# Substitutions in a minibinder against the ribonuclease VapC

The target is VapC from Actinomycetota, a ribonuclease of a family known from bacterial toxin–antitoxin systems. Its binding site is almost entirely helical and mixes nonpolar side chains with many aspartates and glutamates.

Target sequence: MTIVLDSWAVLRYLENTEPAATLVADLLDDDRPLMSWINLGEVHYVVRRAHGEDDAMETVRDLRDLIDVRLPDERLVLDAARLKADHPMAYADAFGAALAVAEHATLWTGDPELLVDGSLWRWQDLRHQS

The starting binder has 90 residues: NSSLFLSKAEFKMQLVIVLSQFIFSQVKKIMKGKGNVDLVSDLGNLSEEDFEEFLKLAKKLMKKLGRSEEVIEKALDYLKEQYKEAKAKQ

Predicted starting complex, target first:
């Protein structure tokens, strides 16, 4: 099973906020999940705002060792735009969902805007142990 | 429950933990460890001799990754504390 992480999931891991922190930590011990560079960019600016550029860059470097971070190509950008048009979500969130569709993967998140029954993307809710 | 409210010191410690998890995973592969184990439980299964070898490999890997001596020492200290805690639980 291929898994995509979004910024919600990664921030919970960085914050050590349960249950998501343990779920993500266990995943990272055995696997190298996917993440869109757009969503890693969100992690960067959250950390930069809170703790400054040096910490943000250190965070990005550390996360790239653990995660297969993908730049979206033109097709993925337009797929994300279509999801954004069809669903009440931030454009950055749509990149995580579009990556999950493209890779036939499951999006791990706890963002309610992404936890949509019958959606084109598969998802697992990290707010619960399952 | 937001990470935006962690102090700078608390956040730097979380980054040490993130690095340590990556290092533990990579060093297990080098030592041909069991795999499929968390840092706390699996460290406790190492003999003191094997744990010393683990620390040597961890330090070597962190140097190859270009981490500063300060970060390396903090990560090694974290791993030592995790080993002590894992042994105490046995």
């Amino acid at each position: 099973m291929t898994i995509v992480l979004d910024s919600w999931a990664v921030l919970r891991y960085l914050e050590n906020t349960e249950p998501a922190a343990t779920l993500v930590a266990d995943l990272l011990d055995d696997d190298r999940p996917l993440m869109s560079w757009i969503n890693l960019g969100e992690v960067h600016y959250v950390v930069r705002r809170a703790h400054g550029e040096d910490d943000a860059m250190e965070t990005v470097r550390d996360l790239r060792d653990l995660i297969d971070v993908r730049l979206p190509d033109e097709r993925l950008v337009l797929d994300a735009a279509r999801l954004k048009a069809d669903h009440p979500m931030a454009y950055a969130d749509a990149f995580g969902a579009a990556l999950a569709v493209a890779e036939h993967a499951t999006l791990w998140t706890g963002d309610p805007e992404l936890l949509v029954d019958g959606s084109l993307w598969r998802w697992q809710d990290l707010r619960h142990q399952s | 429950n937001s990470s935006l409210f962690l102090s700078k010191a608390e956040f730097k410690m979380q980054l040490v933990i993130v690095l340590s998890q990556f290092i533990f995973s990579q060093v297990k592969k080098i030592m041909k460890g069991k795999g499929n184990v968390d840092l706390v439980s699996d460290l406790g299964n190492l003999s003191e001799e094997d744990f010393e070898e683990f620390l040597k490999l961890a330090k070597k890997l962190m140097k190859k990754l270009g981490r500063s001596e300060e970060v390396i020492e903090k990560a090694l200290d974290y791993l030592k504390e995790q080993y002590k805690e894992a042994k105490a639980k046995q």

Every structure and binding effect described here is predicted by computation, and none is measured. Each candidate carries substitutions in the binder and is compared with the baseline, the best design up to that point. Substitutions are carried forward only when the candidate improves on it.

(1) L4V and R67T alter two loop residues: L4 rests against target V46, and R67 forms salt bridges with target D62 and D65. The modelled interface deteriorates, and the binder can no longer be placed reliably. Threonine cannot supply arginine's charge and valine has less reach than leucine, so either substitution could be responsible.

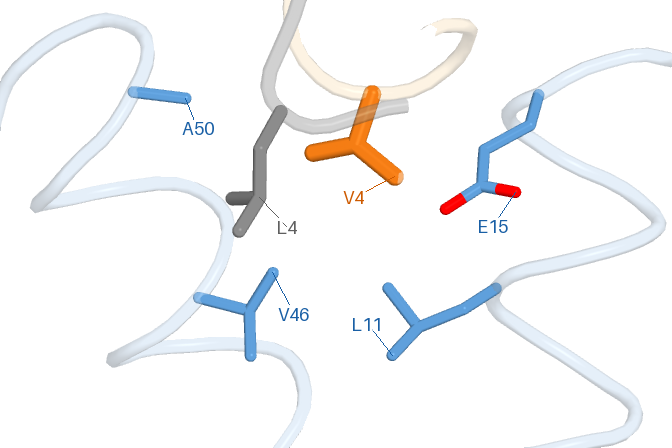
L4V beside target L11, E15, V46 and A50, with the old side chain gray, the new one orange and target residues blue. Only one of the repeated predictions is pictured each time, with dashes for its possible hydrogen bonds; some don't hold up in repeat predictions, and the text doesn't count them.

(2) Q14V and F24Y both lie in the binder's first helix, where Q14 grazes target L14 and N16 and F24 just reaches target D29. The computed result is essentially unchanged. V14 now packs against target L14, while Y24 stays at the margin of target D29. The added nonpolar contact is apparently too small to matter in this pairing.

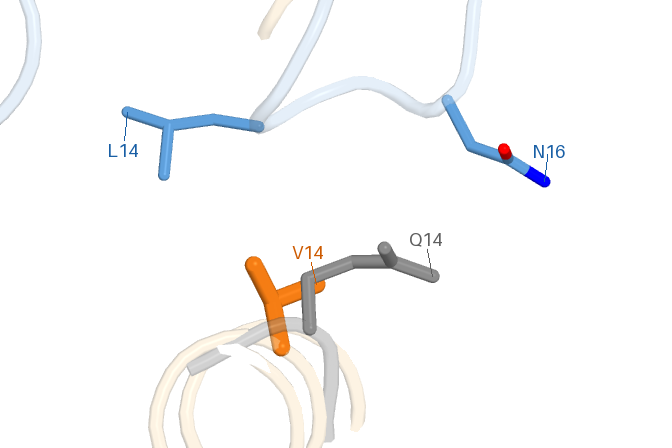
Q14V with target L14 and N16.

(3) L15A shortens a first-helix leucine that lies against target E58 and T59. The substitution is computed to be unfavorable, with no dependable bound arrangement. A single methyl group probably leaves empty much of the space that leucine fills.

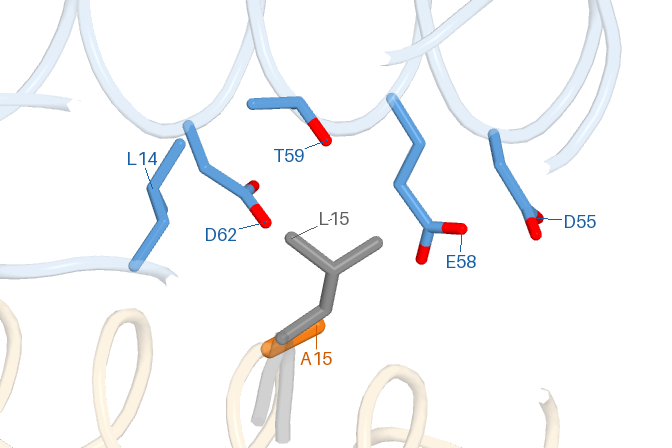
L15A with target L14, D55, E58, T59 and D62.

(4) V18Y places a large aromatic ring one helical turn further along, where valine contacts target Y13. Here the modelled interface deteriorates. The new contacts cannot be assigned, but a space suited to valine may be too tight for tyrosine.

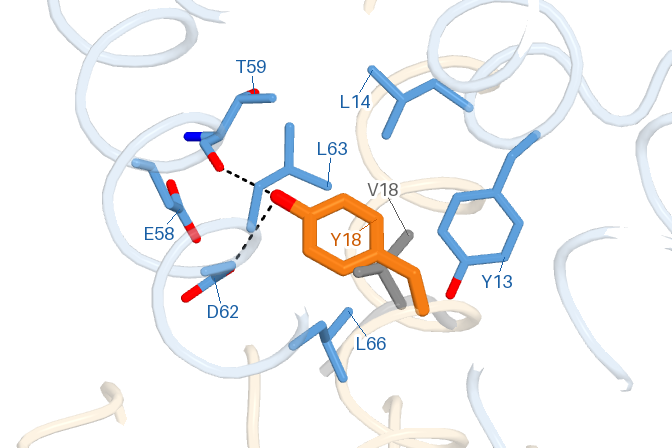
V18Y among target residues including Y13, L14, D62 and L66.

(5) S3N exchanges one small polar residue for another in a loop that brushes target E15. The prediction hardly moves. Asparagine makes the same glancing contact, as might be expected at the rim of an interface.

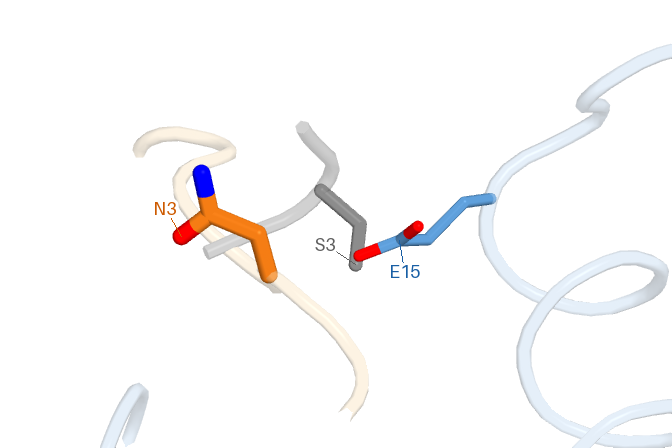
S3N near target E15, with the old binder laid onto the new pose.

(6) F11I and K12L change neighbors in the first helix. F11 packs against target V47, H51 and D55, and K12 pairs with the carboxylates of target D55 and E58. Together the substitutions are computed to be unfavorable, and the binder's position becomes uncertain. Losing either the broad aromatic face or the complementary charge could account for this.

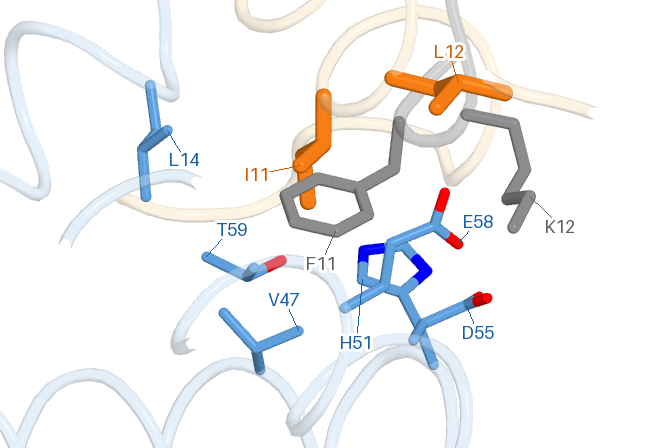
F11I and K12L with target V47, H51, D55, E58 and nearby residues.

(7) L15S puts a small hydroxyl-bearing side chain in place of the leucine that touches target E58 and T59. The modelled interface deteriorates and yields no trustworthy contacts. Like alanine, serine probably offers too little nonpolar bulk, and it also supports a helix less well.

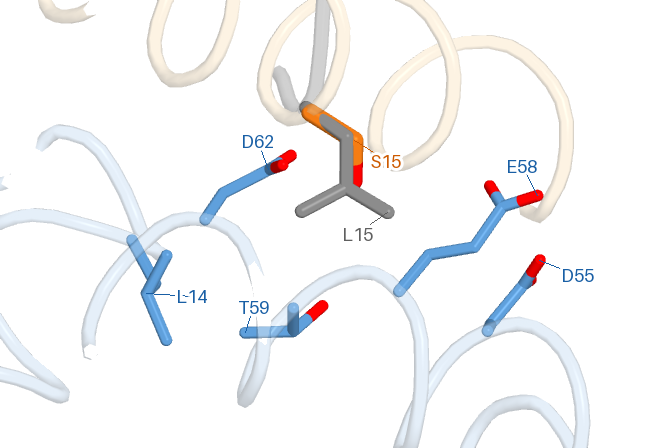
L15S with target L14, D55, E58, T59 and D62.

(8) L15Q offers the same patch, target E58 and T59, a polar side chain closer to leucine in size. This candidate is computed to be unfavorable, and its placement is unresolved. Together with alanine and serine, glutamine suggests that length is not enough and that the position needs leucine's branched hydrocarbon surface.

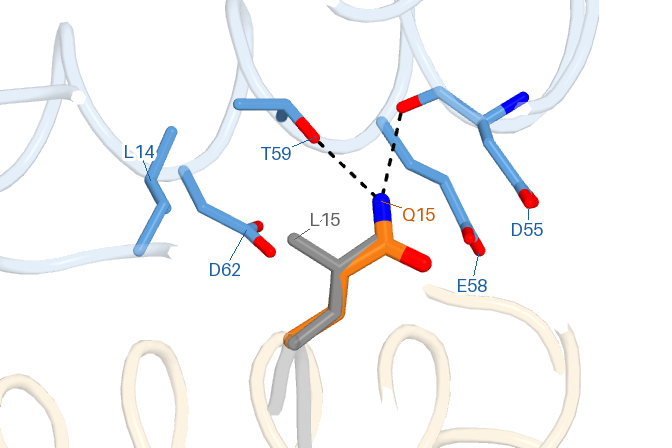
L15Q with target L14, D55, E58, T59 and D62.

(9) N1R adds a positive side chain at the binder's amino terminus, where asparagine has no lasting contact with the target. The computed effect is neutral, although R1 forms salt bridges with target E42 and D93. Ion pairs at a flexible chain end may only repay the cost of ordering it and displacing water.

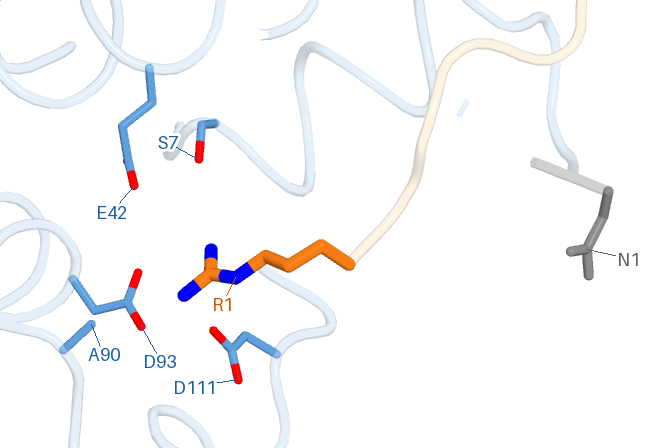
N1R with target S7, E42, A90, D93 and D111, the old binder laid onto the new pose.

(10) N1H replaces the same unengaged asparagine with histidine. The modelled interface stays level with the baseline. Histidine finds no steady partner either, which supports the view that this terminus contributes little.

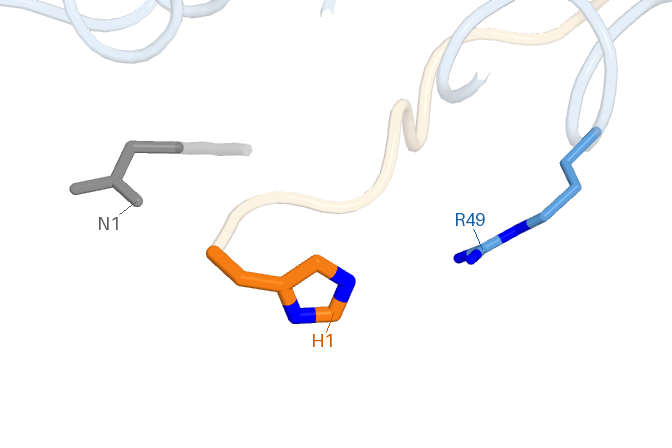
N1H near target R49, with the old binder laid onto the new pose.

(11) V37I adds one carbon to a loop residue that lightly touches target D29. No appreciable change is computed. I37 has no persistent contact, and binder Q21 loses its hydrogen bond to the backbone of target A25, a loss that seems tolerable here.

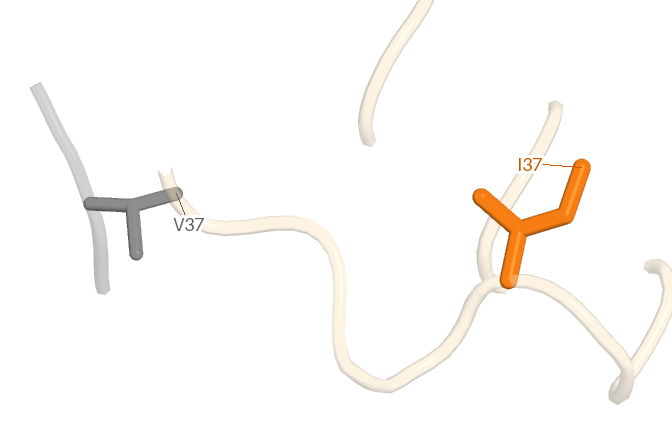
V37I, with the old binder laid onto the new pose and no target residue close enough to draw.

(12) F22V trims a first-helix ring that lies against target D65 and L66. The modelled interface improves, and this candidate becomes the baseline. V22 keeps both partners and adds target D62, while binder L4 gains packing with target L11 and binder F24 with target D29. Several polar links lapse: binder K8 to the backbone of target H51, K12 to target E58, and R67 to target D65. The smaller side chain may let the helix settle more snugly, outweighing those losses.

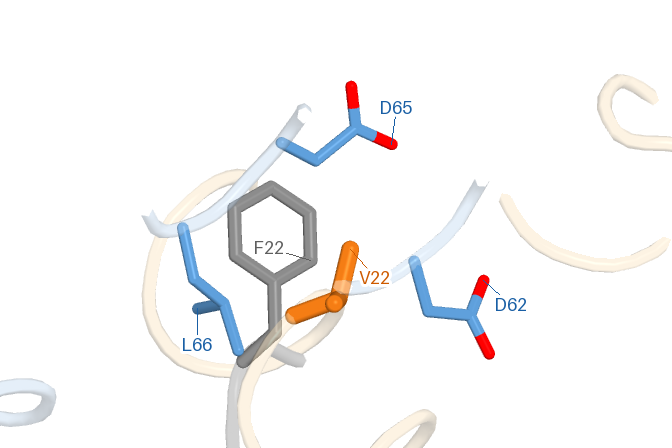
F22V with target D62, D65 and L66.

(13) R67P replaces the loop arginine, which now pairs with target D62 while lying near the like charge of target R61. The substitution is computed to be unfavorable, leaving the bound geometry in doubt. Any relief from repulsion seems not to offset the missing salt bridge or proline's constraint on the loop. Candidate 1 also lacks this arginine, consistent with a role for its charge.

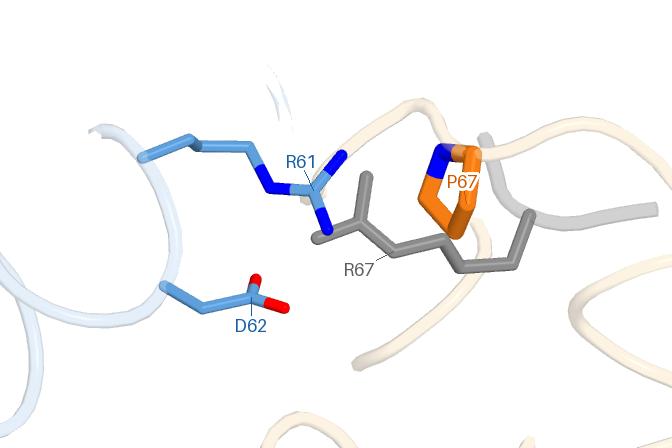
R67P with target R61 and D62.

(14) S7L changes a loop serine that skims target H51, and L15K changes the leucine now seated against target D55 and T59. With both in place the modelled interface deteriorates, and no clear binding mode emerges. Lysine might seem suited to these acidic surroundings, but the earlier substitutions at position 15 point to a need for nonpolar packing. A contribution from S7L cannot be excluded.

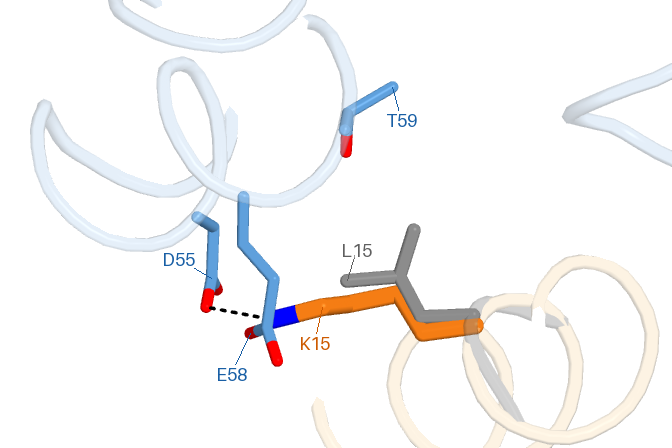
L15K with target D55, E58 and T59.

(15) L15P introduces proline where leucine meets target D55 and T59. The modelled interface deteriorates sharply, and the binder has no reliable placement. Proline lacks the backbone amide hydrogen that a helix uses, so it probably distorts the main contact helix as well as removing leucine's packing.

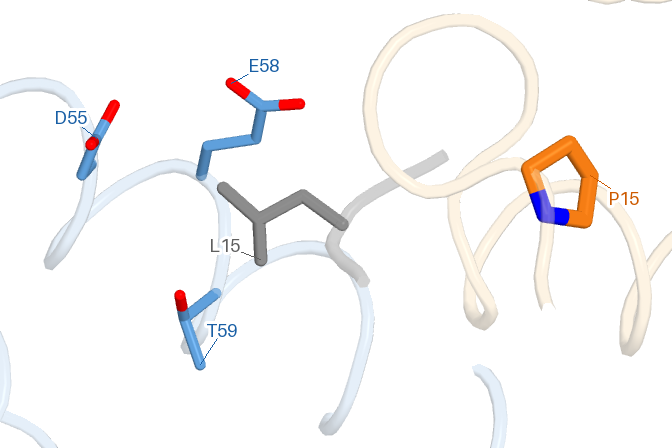
L15P with target D55, E58 and T59, the variant laid onto the earlier design's pose.

(16) D38K, in a loop, and L65K, in the third helix, place lysines at positions with no steady target contact. The pair is computed to be favorable and joins F22V in the baseline. K65 forms a salt bridge with target D65, and K38 just reaches target D29 and D30, although binder L4 and F24 lose their packing with target L11 and D29, respectively. Better charge complementarity with the acidic site is a likely reason, but neither lysine can be credited alone.

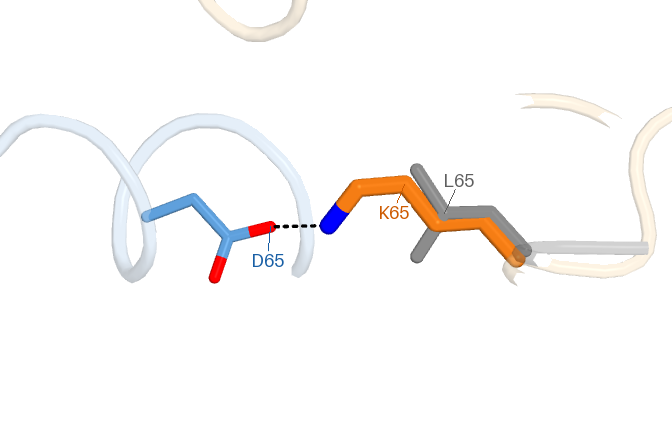
L65K with target D65.

(17) V40M lengthens a second-helix residue whose backbone forms a hydrogen bond with target D29. The modelled interface improves greatly, and the substitution is kept. M40 retains that bond, while binder Q21 gains packing with target Y13 and A25 and binder F24 regains target D29. Methionine's own target contact does not explain the gain. It may act indirectly, since it suits a helix better than valine and could adjust packing within the binder.

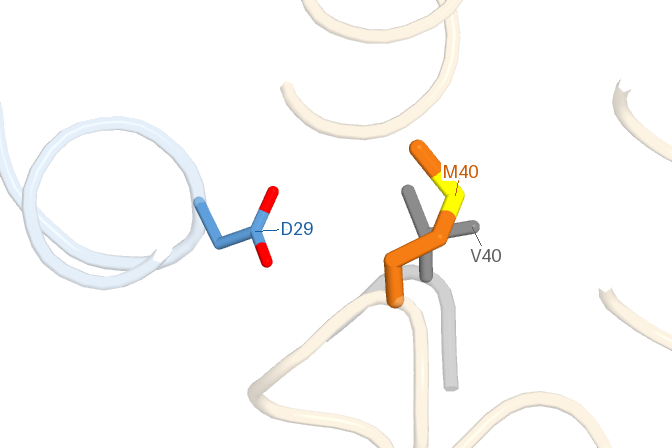
V40M with target D29.

The best design overall is candidate 17, which carries F22V, D38K, V40M and L65K. Its interface is confidently predicted and is computed to be far more favorable than that of the start.

Final sequence: NSSLFLSKAEFKMQLVIVLSQVIFSQVKKIMKGKGNVKLMSDLGNLSEEDFEEFLKLAKKLMKKKGRSEEVIEKALDYLKEQYKEAKAKQ

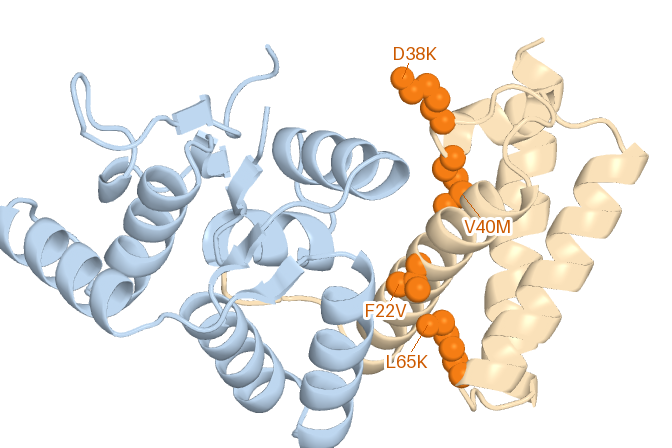
The whole final complex, with the target pale blue, the binder pale orange and side chains that differ from the start as orange spheres.

The predictions favor a binder that lays an intact helix along the site, with side chains closely matched in size. Binder position 15 prefers leucine against target D55, E58 and T59, despite the acidic surroundings. Positions 18 and 22 do better with compact valines than with the aromatic residues compared, the first against target Y13 and the second against target D62, D65 and L66. In the final model, binder L4 and F11 cover the patch around target V47 and H51, though neither is varied alone, and binder Q21 forms hydrogen bonds with target Y13, A25 and D29.

Around this core, the predictions favor methionine at binder position 40 and positive charges facing the site's carboxylates: K12 toward target D55, K28 and K38 toward target D30, K65 toward target D65, and R67 toward target D62. They show little benefit from the substitutions near the amino terminus at positions 1 and 3. They disfavor small or polar residues at position 15, aromatic bulk at 18 and 22, the replacements tried for R67, and above all proline in the middle of the contact helix.